User: The target is a sulfurtransferase TusA family protein from Gammaproteobacteria.

Target sequence: MTTPDGTPAAGIAPDFDRTLDVRAMNCPLPILRTKAEFARMQVGQVLKVVFQQAEYVRELEMFARQTGNRVVRNGPEDDHHAAWIQKA

Starting nanobody, numbered sequentially: QVQLVESGGGLVQPGGSLRLSCAASGFTLTSFNMYWVRQAPGKGPEWLSHMSISGKTIKYTDSVKGRFTISRDNAKNTLYLQMNSLKPDDTAVYYCVAEDISSTNGKYWGQGTQVTVSS

Folding the sequences together gives this model.
């Protein structure tokens, strides 16, 4: 759920439109697949990326910064991690 | 083939309680992330609660924390939302949502059940 100013609502599970599971992928596939998904998305839509190692959030944040997109939330989920990236 | 059917909604007085059920078919609940989402008239969806695939991660949004409890019965393949201390602001259509994280478009919604909190 996105607030009126375009900021996703704080909470336990932000709105997301598509999911991409990269847990079984090696670099550079996670970023390439993330780019491919964003190419198919509309501005304002959110991609949920599921990844194994928590430190990978830094790569996703750098990707988002470099492409003008925004990581709106990240955190643990079971024995893995998730990040929500909004297309701007 | 994936289907979710919510039930248990209705009219209740403020301070009352309801238990919502979400009967799942076409998949096993323990294979998907499960959520409760509500949509009040004239508002966007609000994602209330999450139960992860393993059940290890359970989260609630601040507006319902302490009042609502998510649970599941794996033998019945059914997700529940126990709602206590209901307020008029809880009036909404309540949906369960299933997420298959292995699929790009693996998000599935039920039809919703109406909850109305009014004196």
């Amino acid at each position: 759920m996105t607030t009126p100013d375009g900021t996703p609502a704080a909470g336990i599970a932000p709105d997301f439109d598509r999911t991409l599971d990269v847990r079984a992928m090696n670099c550079p596939l996670p970023i390439l697949r993330t780019k491919a998904e964003f190419a198919r998305m509309q501005v304002g839509q959110v991609l949920k990326v599921v990844f194994q190692q928590a430190e990978y959030v830094r790569e996703l944040e750098m990707f988002a910064r470099q492409t003008g997109n925004r990581v709106v939330r990240n955190g643990p989920e079971d024995d893995h991690h998730a990040a929500w990236i909004q297309k701007a | 083939q994936v289907q979710l059917v919510e039930s248990g909604g209705g009219l209740v007085q403020p301070g009352g309680s309801l238990r919502l059920s979400c009967a799942a078919s076409g998949f096993t609940l323990t294979s998907f992330n499960m959520y409760w989402v509500r949509q009040a008239p004239g508002k966007g969806p609000e994602w209330l609660s999450h139960m992860s695939i393993s059940g290890k991660t359970i989260k609630y949004t601040d507006s319902v924390k302490g009042r609502f409890t998510i649970s599941r019965d794996n033998a019945k393949n059914t997700l529940y939302l126990q709602m206590n201390s209901l307020k008029p602001d809880d009036t909404a259509v309540y949906y369960c949502v299933a997420e298959d994280i292995s699929s790009t478009n693996g998000k599935y919604w039920g039809q919703g059940t109406q909850v109305t909190v009014s004196s």

None of these binders has been made or tested, and all structures and binding effects are predictions.

What's the binding outcome of T57N?

Model: A predicted reduction. T57, in the binder's CDR2, only grazes target D78, and the mutant has no reliable pose to explain the loss.

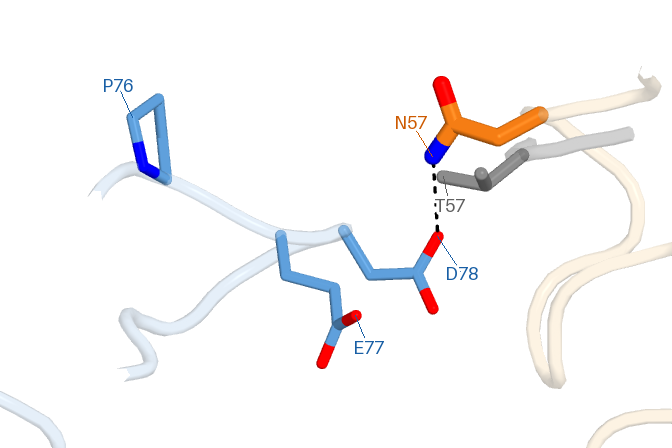
T57N near P76, E77 and D78, with the old side chain gray, the new one orange and target residues blue. These views use one predicted model apiece and draw its polar contacts as dashes; a bond that most other predictions lack is treated as absent in the text.

User: What would you expect from I101V with N105S?

Model: Expect much weaker binding. In CDR3, I101 rests against target T19 and V50, and N105 hydrogen-bonds to target R18. Shorter side chains may fall short of these partners, but the pose is uncertain and neither mutation can be singled out.

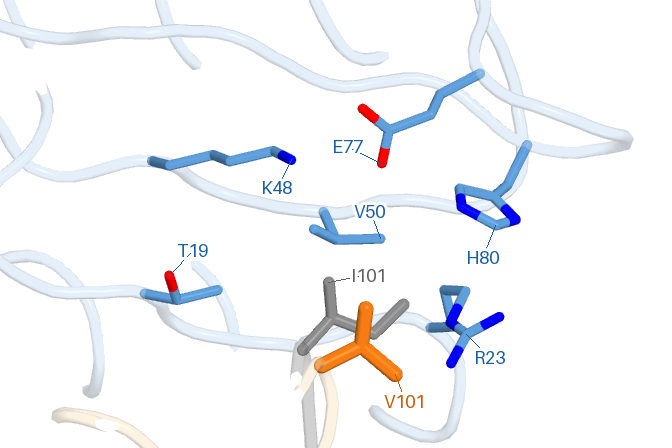
I101V overlaid on the earlier pose, near target T19 and V50.

User: How does Y35I with T104P affect the bound state?

Model: It is predicted to be strongly destabilised, with no dependable pose. Y35 in CDR1 lies against target F16 and hydrogen-bonds to K48, while T104 in CDR3 touches target R18 and pairs backbones with T19. Isoleucine lacks the hydroxyl and proline the backbone NH, so either could be responsible.

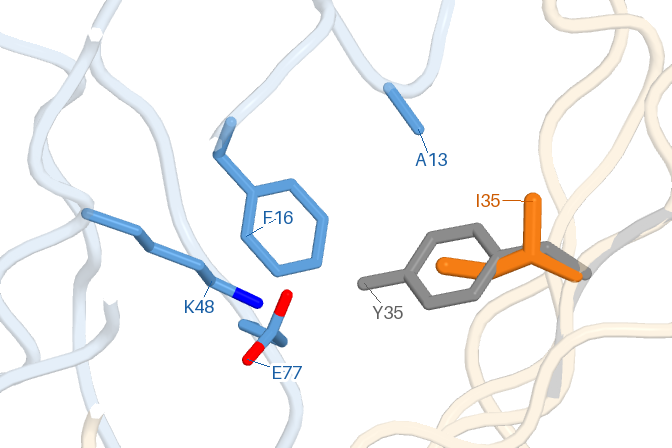
Y35I overlaid on the earlier pose, near target F16 and K48.

User: Is N33Y likely to strengthen binding?

Model: No, it is predicted to weaken it greatly. N33 in CDR1 hydrogen-bonds to target E77. The mutant cannot be placed confidently, but a ring may be too bulky here.

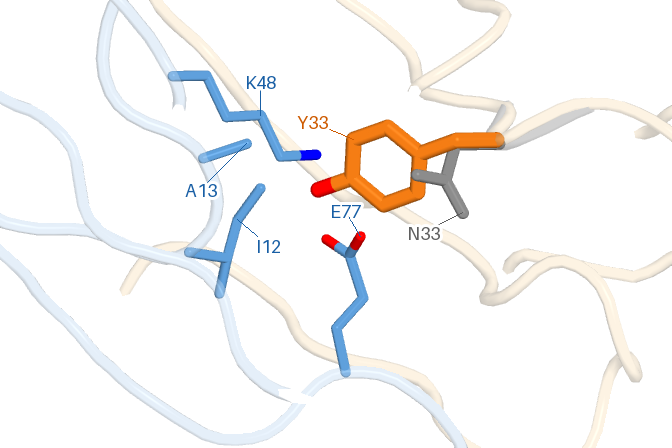
N33Y overlaid on the earlier pose, near target K48 and E77.

User: Would dropping N33D from the panel mean missing a better binder?

Model: No, predicted binding declines steeply, again without a clear pose. Aspartate keeps asparagine's size but cannot donate the hydrogen bond, and probably repels target E77. Both results suggest a small, neutral donor suits this position.

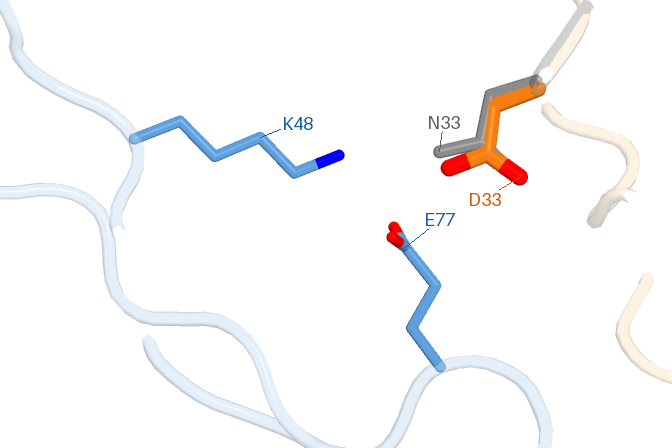
N33D overlaid on the earlier pose, near target K48 and E77.

User: Is N105F going to bind the target worse?

Model: No, far better in the prediction. The hydrogen bond to target R18 gives way to packing against that arginine, whose flat, charged group is a good partner for an aromatic ring. This becomes the working design.

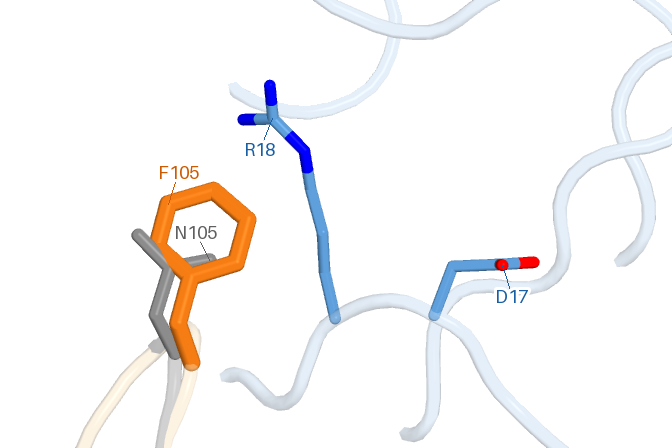
N105F beside target D17 and R18.

User: What does S102K do to binding?

Model: It brings a predicted improvement and joins the working design. S102 in CDR3 just brushes target D21, and lysine brushes both D21 and R23. Attraction to D21 might help, but no salt bridge appears, so the contacts leave the gain unexplained.

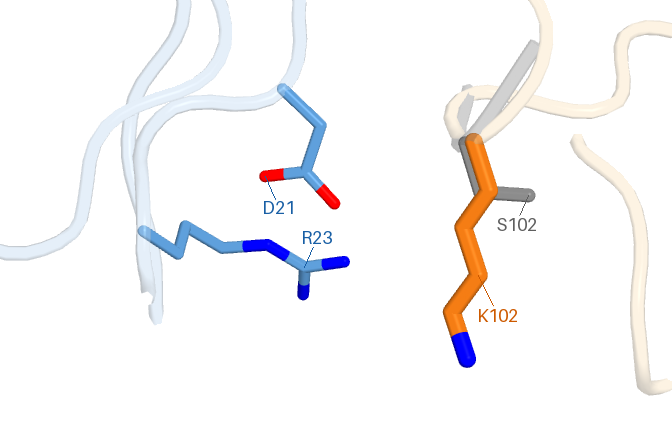
S102K beside target D21 and R23.

User: What would you expect if I53A were applied?

Model: Expect roughly unchanged binding. I53 in CDR2 hydrogen-bonds to target D78 through its backbone, whereas alanine makes only glancing contact. The large side chain seems dispensable, though the working design keeps it.

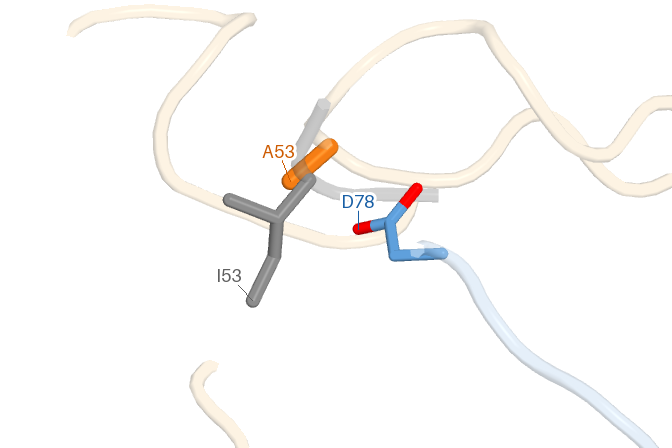
I53A beside target D78.

User: How would you characterise the bound state with S54Y and F105D?

Model: Heavily destabilised in the model, with no trustworthy pose. S54 in CDR2 hydrogen-bonds to target D78 through both backbone and side chain, where tyrosine may not fit. F105D also removes the ring from target R18. Their effects cannot be separated.

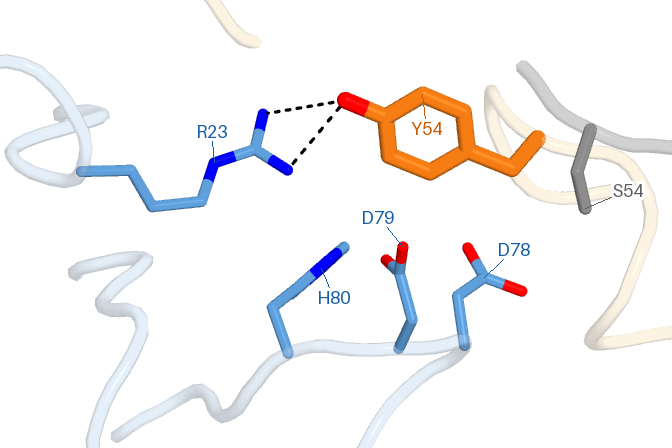
S54Y near target D78, D79 and H80.

User: Is H50Y likely to strengthen binding?

Model: No, it probably weakens it sharply. H50 in CDR2 sits against target E77, and so does tyrosine, so the contacts don't account for the drop. Histidine's smaller, more polar ring may suit the glutamate better.

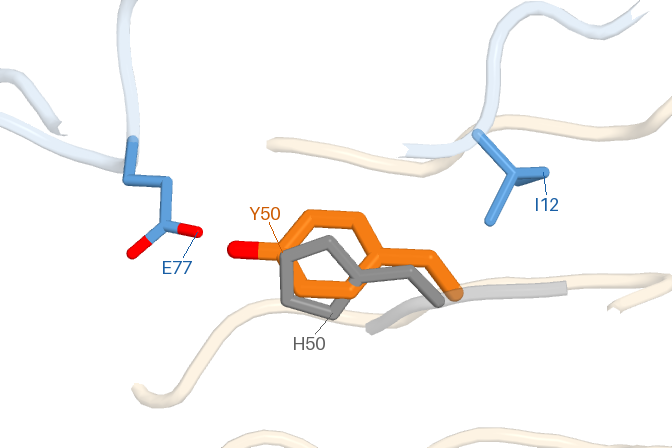
H50Y beside target I12 and E77.

User: I'm tempted to skip Y35L. Would I miss a better binder?

Model: No, predicted binding falls a long way. In the working design, Y35 only skims target F16 and K48. Leucine makes no lasting contact, and binder H50 loses its packing on target E77, suggesting that position 35 helps support its neighbours.

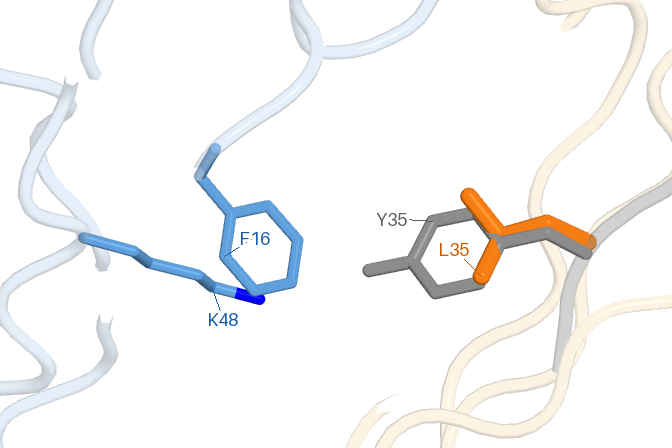
Y35L near target F16 and K48.

User: Will T57H bind worse?

Model: Yes, much worse, by prediction. T57 now hydrogen-bonds to the backbone of target D78. Histidine still hydrogen-bonds to D78 and also presses against it, so the loss has no obvious cause; extra contact need not mean a better fit.

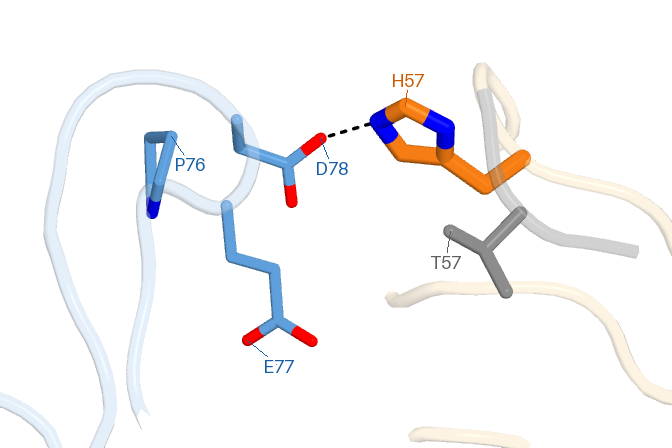
T57H beside target P76, E77 and D78.

User: What's the outcome of E99L with T104Y?

Model: A large predicted reduction, leaving the pose unresolved. E99 in CDR3 lies against target F16 and K48 and forms a salt bridge with K48, which leucine cannot do. Tyrosine might also disturb T104's backbone pairing with target T19, so the cause is ambiguous.

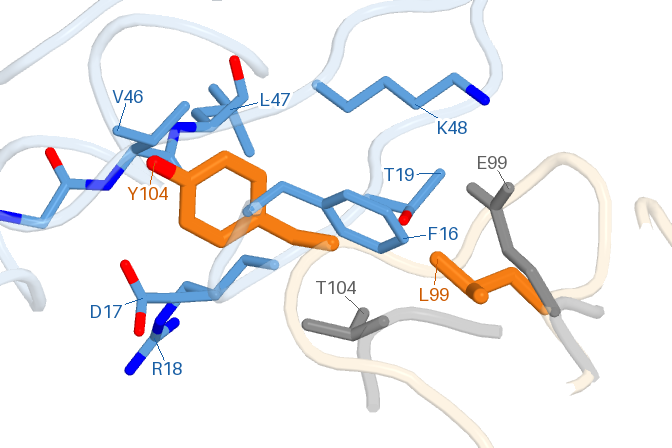
E99L and T104Y overlaid on the earlier pose, near target F16, R18, T19 and K48.

User: What would you expect from Y35H with S103K?

Model: Expect stronger binding, and both enter the working design. H35 loses tyrosine's faint contact with target F16 and K48, while K103 in CDR3 grazes target T19 as serine did. Binder E99 also stops packing on K48, though their salt bridge remains. None of this explains the gain, and neither mutation can take the credit alone.

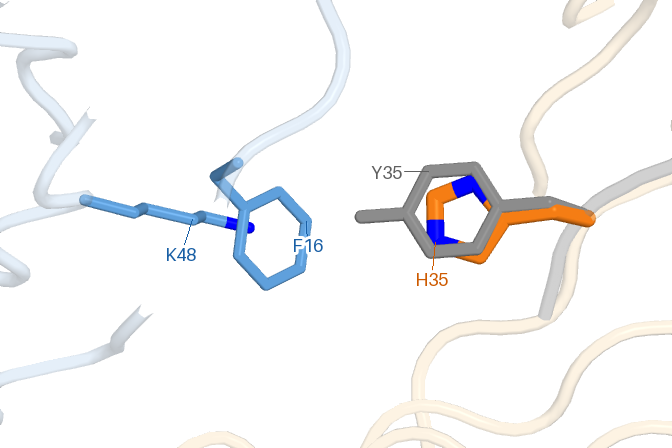
Y35H near target F16 and K48.

User: What is the impact of K59D on the bound state?

Model: It is greatly destabilised in the prediction. K59 in CDR2 lies along target G11 and I12, despite the like charge of nearby R73. Aspartate holds no stable contact, and the pose shifts: binder W47 moves from target D15 to P14, and binder E99 regains packing on K48 but nears the negative target E77. Lysine's long chain apparently matters more than the repulsion.

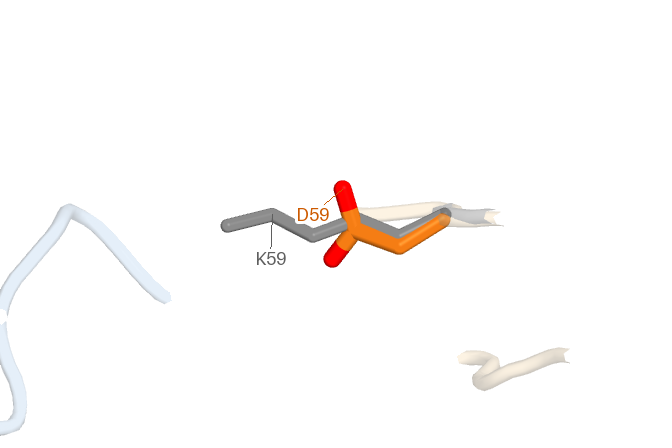
K59D, with the old binder overlaid on the new pose and no target residue close enough to draw.

User: Are H50W and I53A together likely to strengthen binding?

Model: No, they probably weaken it. W50 still meets target E77, but A53 loses the backbone hydrogen bond to target D78. Binder I101 gains contact with target H80, while binder K59 leaves target G11. Since I53A was neutral earlier, tryptophan is the likelier cause.

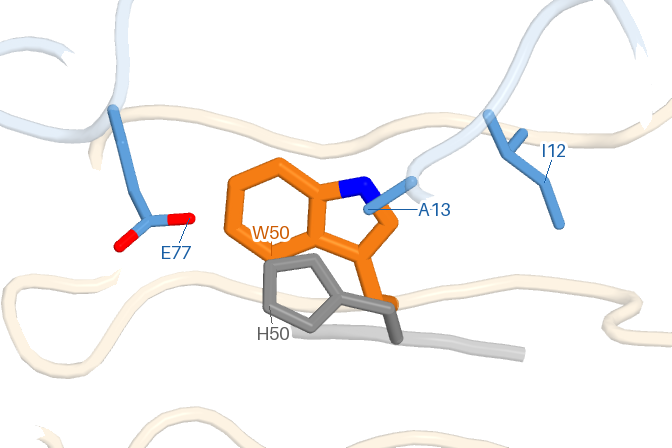
H50W near target I12, A13 and E77.

User: Would leaving out T57N with K59D cost me a better binder?

Model: No, predicted binding declines, though less than with K59D alone. N57 keeps the hydrogen bond to target D78's backbone, and D59 forms a salt bridge with target R73. That bridge apparently cannot make up for lost packing on target G11 and I12.

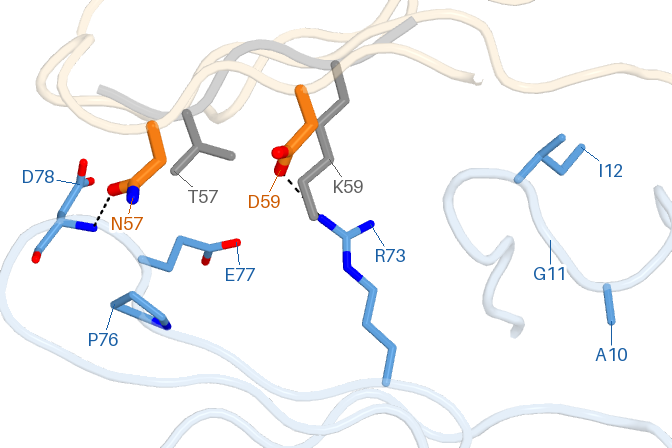
T57N and K59D near target G11, I12, R73 and D78.

User: Is H50W alone going to bind worse?

Model: Yes, it is predicted to, so the paired loss did not require I53A. Tryptophan stays against target E77, but binder T57 loses its bond to target D78's backbone, and binder K59 moves off target G11 and R73. The larger ring plausibly displaces its neighbours.

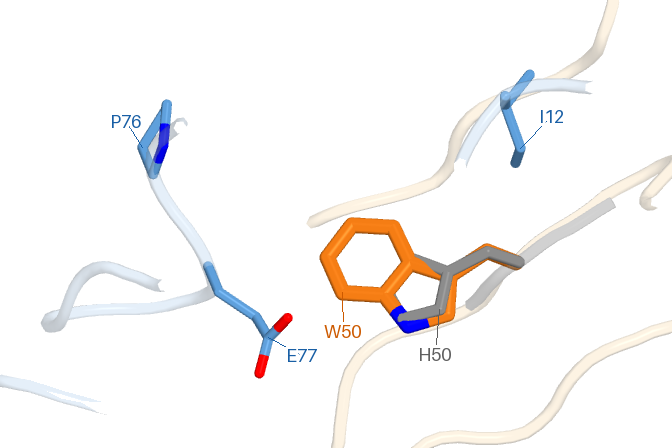
H50W near target I12, P76 and E77.

User: Which design is best overall, and what does this target want?

Model: The best carries Y35H, S102K, S103K and N105F, with a confidently modelled interface and far better predicted binding than the start.

Final sequence: QVQLVESGGGLVQPGGSLRLSCAASGFTLTSFNMHWVRQAPGKGPEWLSHMSISGKTIKYTDSVKGRFTISRDNAKNTLYLQMNSLKPDDTAVYYCVAEDIKKTFGKYWGQGTQVTVSS

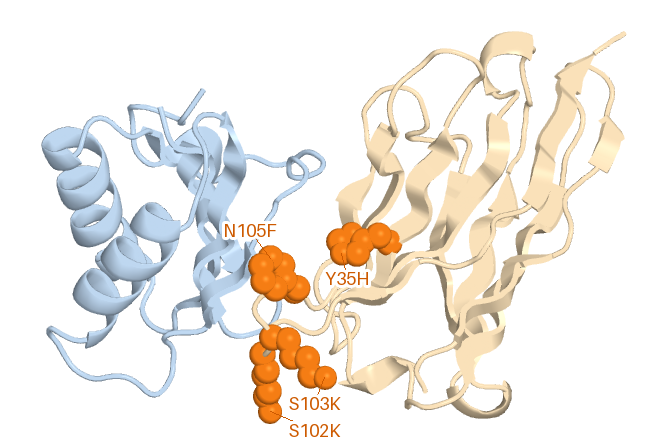
The final complex, with the target pale blue, the binder pale orange and changed side chains as orange spheres.

Against the target's acidic E77, D78 and D79, the predictions favor compact polar residues: N33 and H50 at E77, and S52, S54 and T57 hydrogen-bonding to D78, with K56 pairing with D79. Binder K59 supplies a long side chain for target G11 and I12, and framework residues T61 and W47 cover target I12 and D15.

In CDR3, they favor an aromatic ring at 105 against target R18, the clearest single gain, and lysine at 102 near target D21. The best design also retains I101 on target V50, T104's backbone pairing with T19, and salt bridges from E99 to target K48 and from K107 to target D15. H35 and K103 are supported only as a pair.

The predictions disfavor larger rings at binder positions 33 and 50, aspartate at 33 or 59, leucine at 35, and asparagine or histidine at 57, even where the replacement makes an attractive new contact.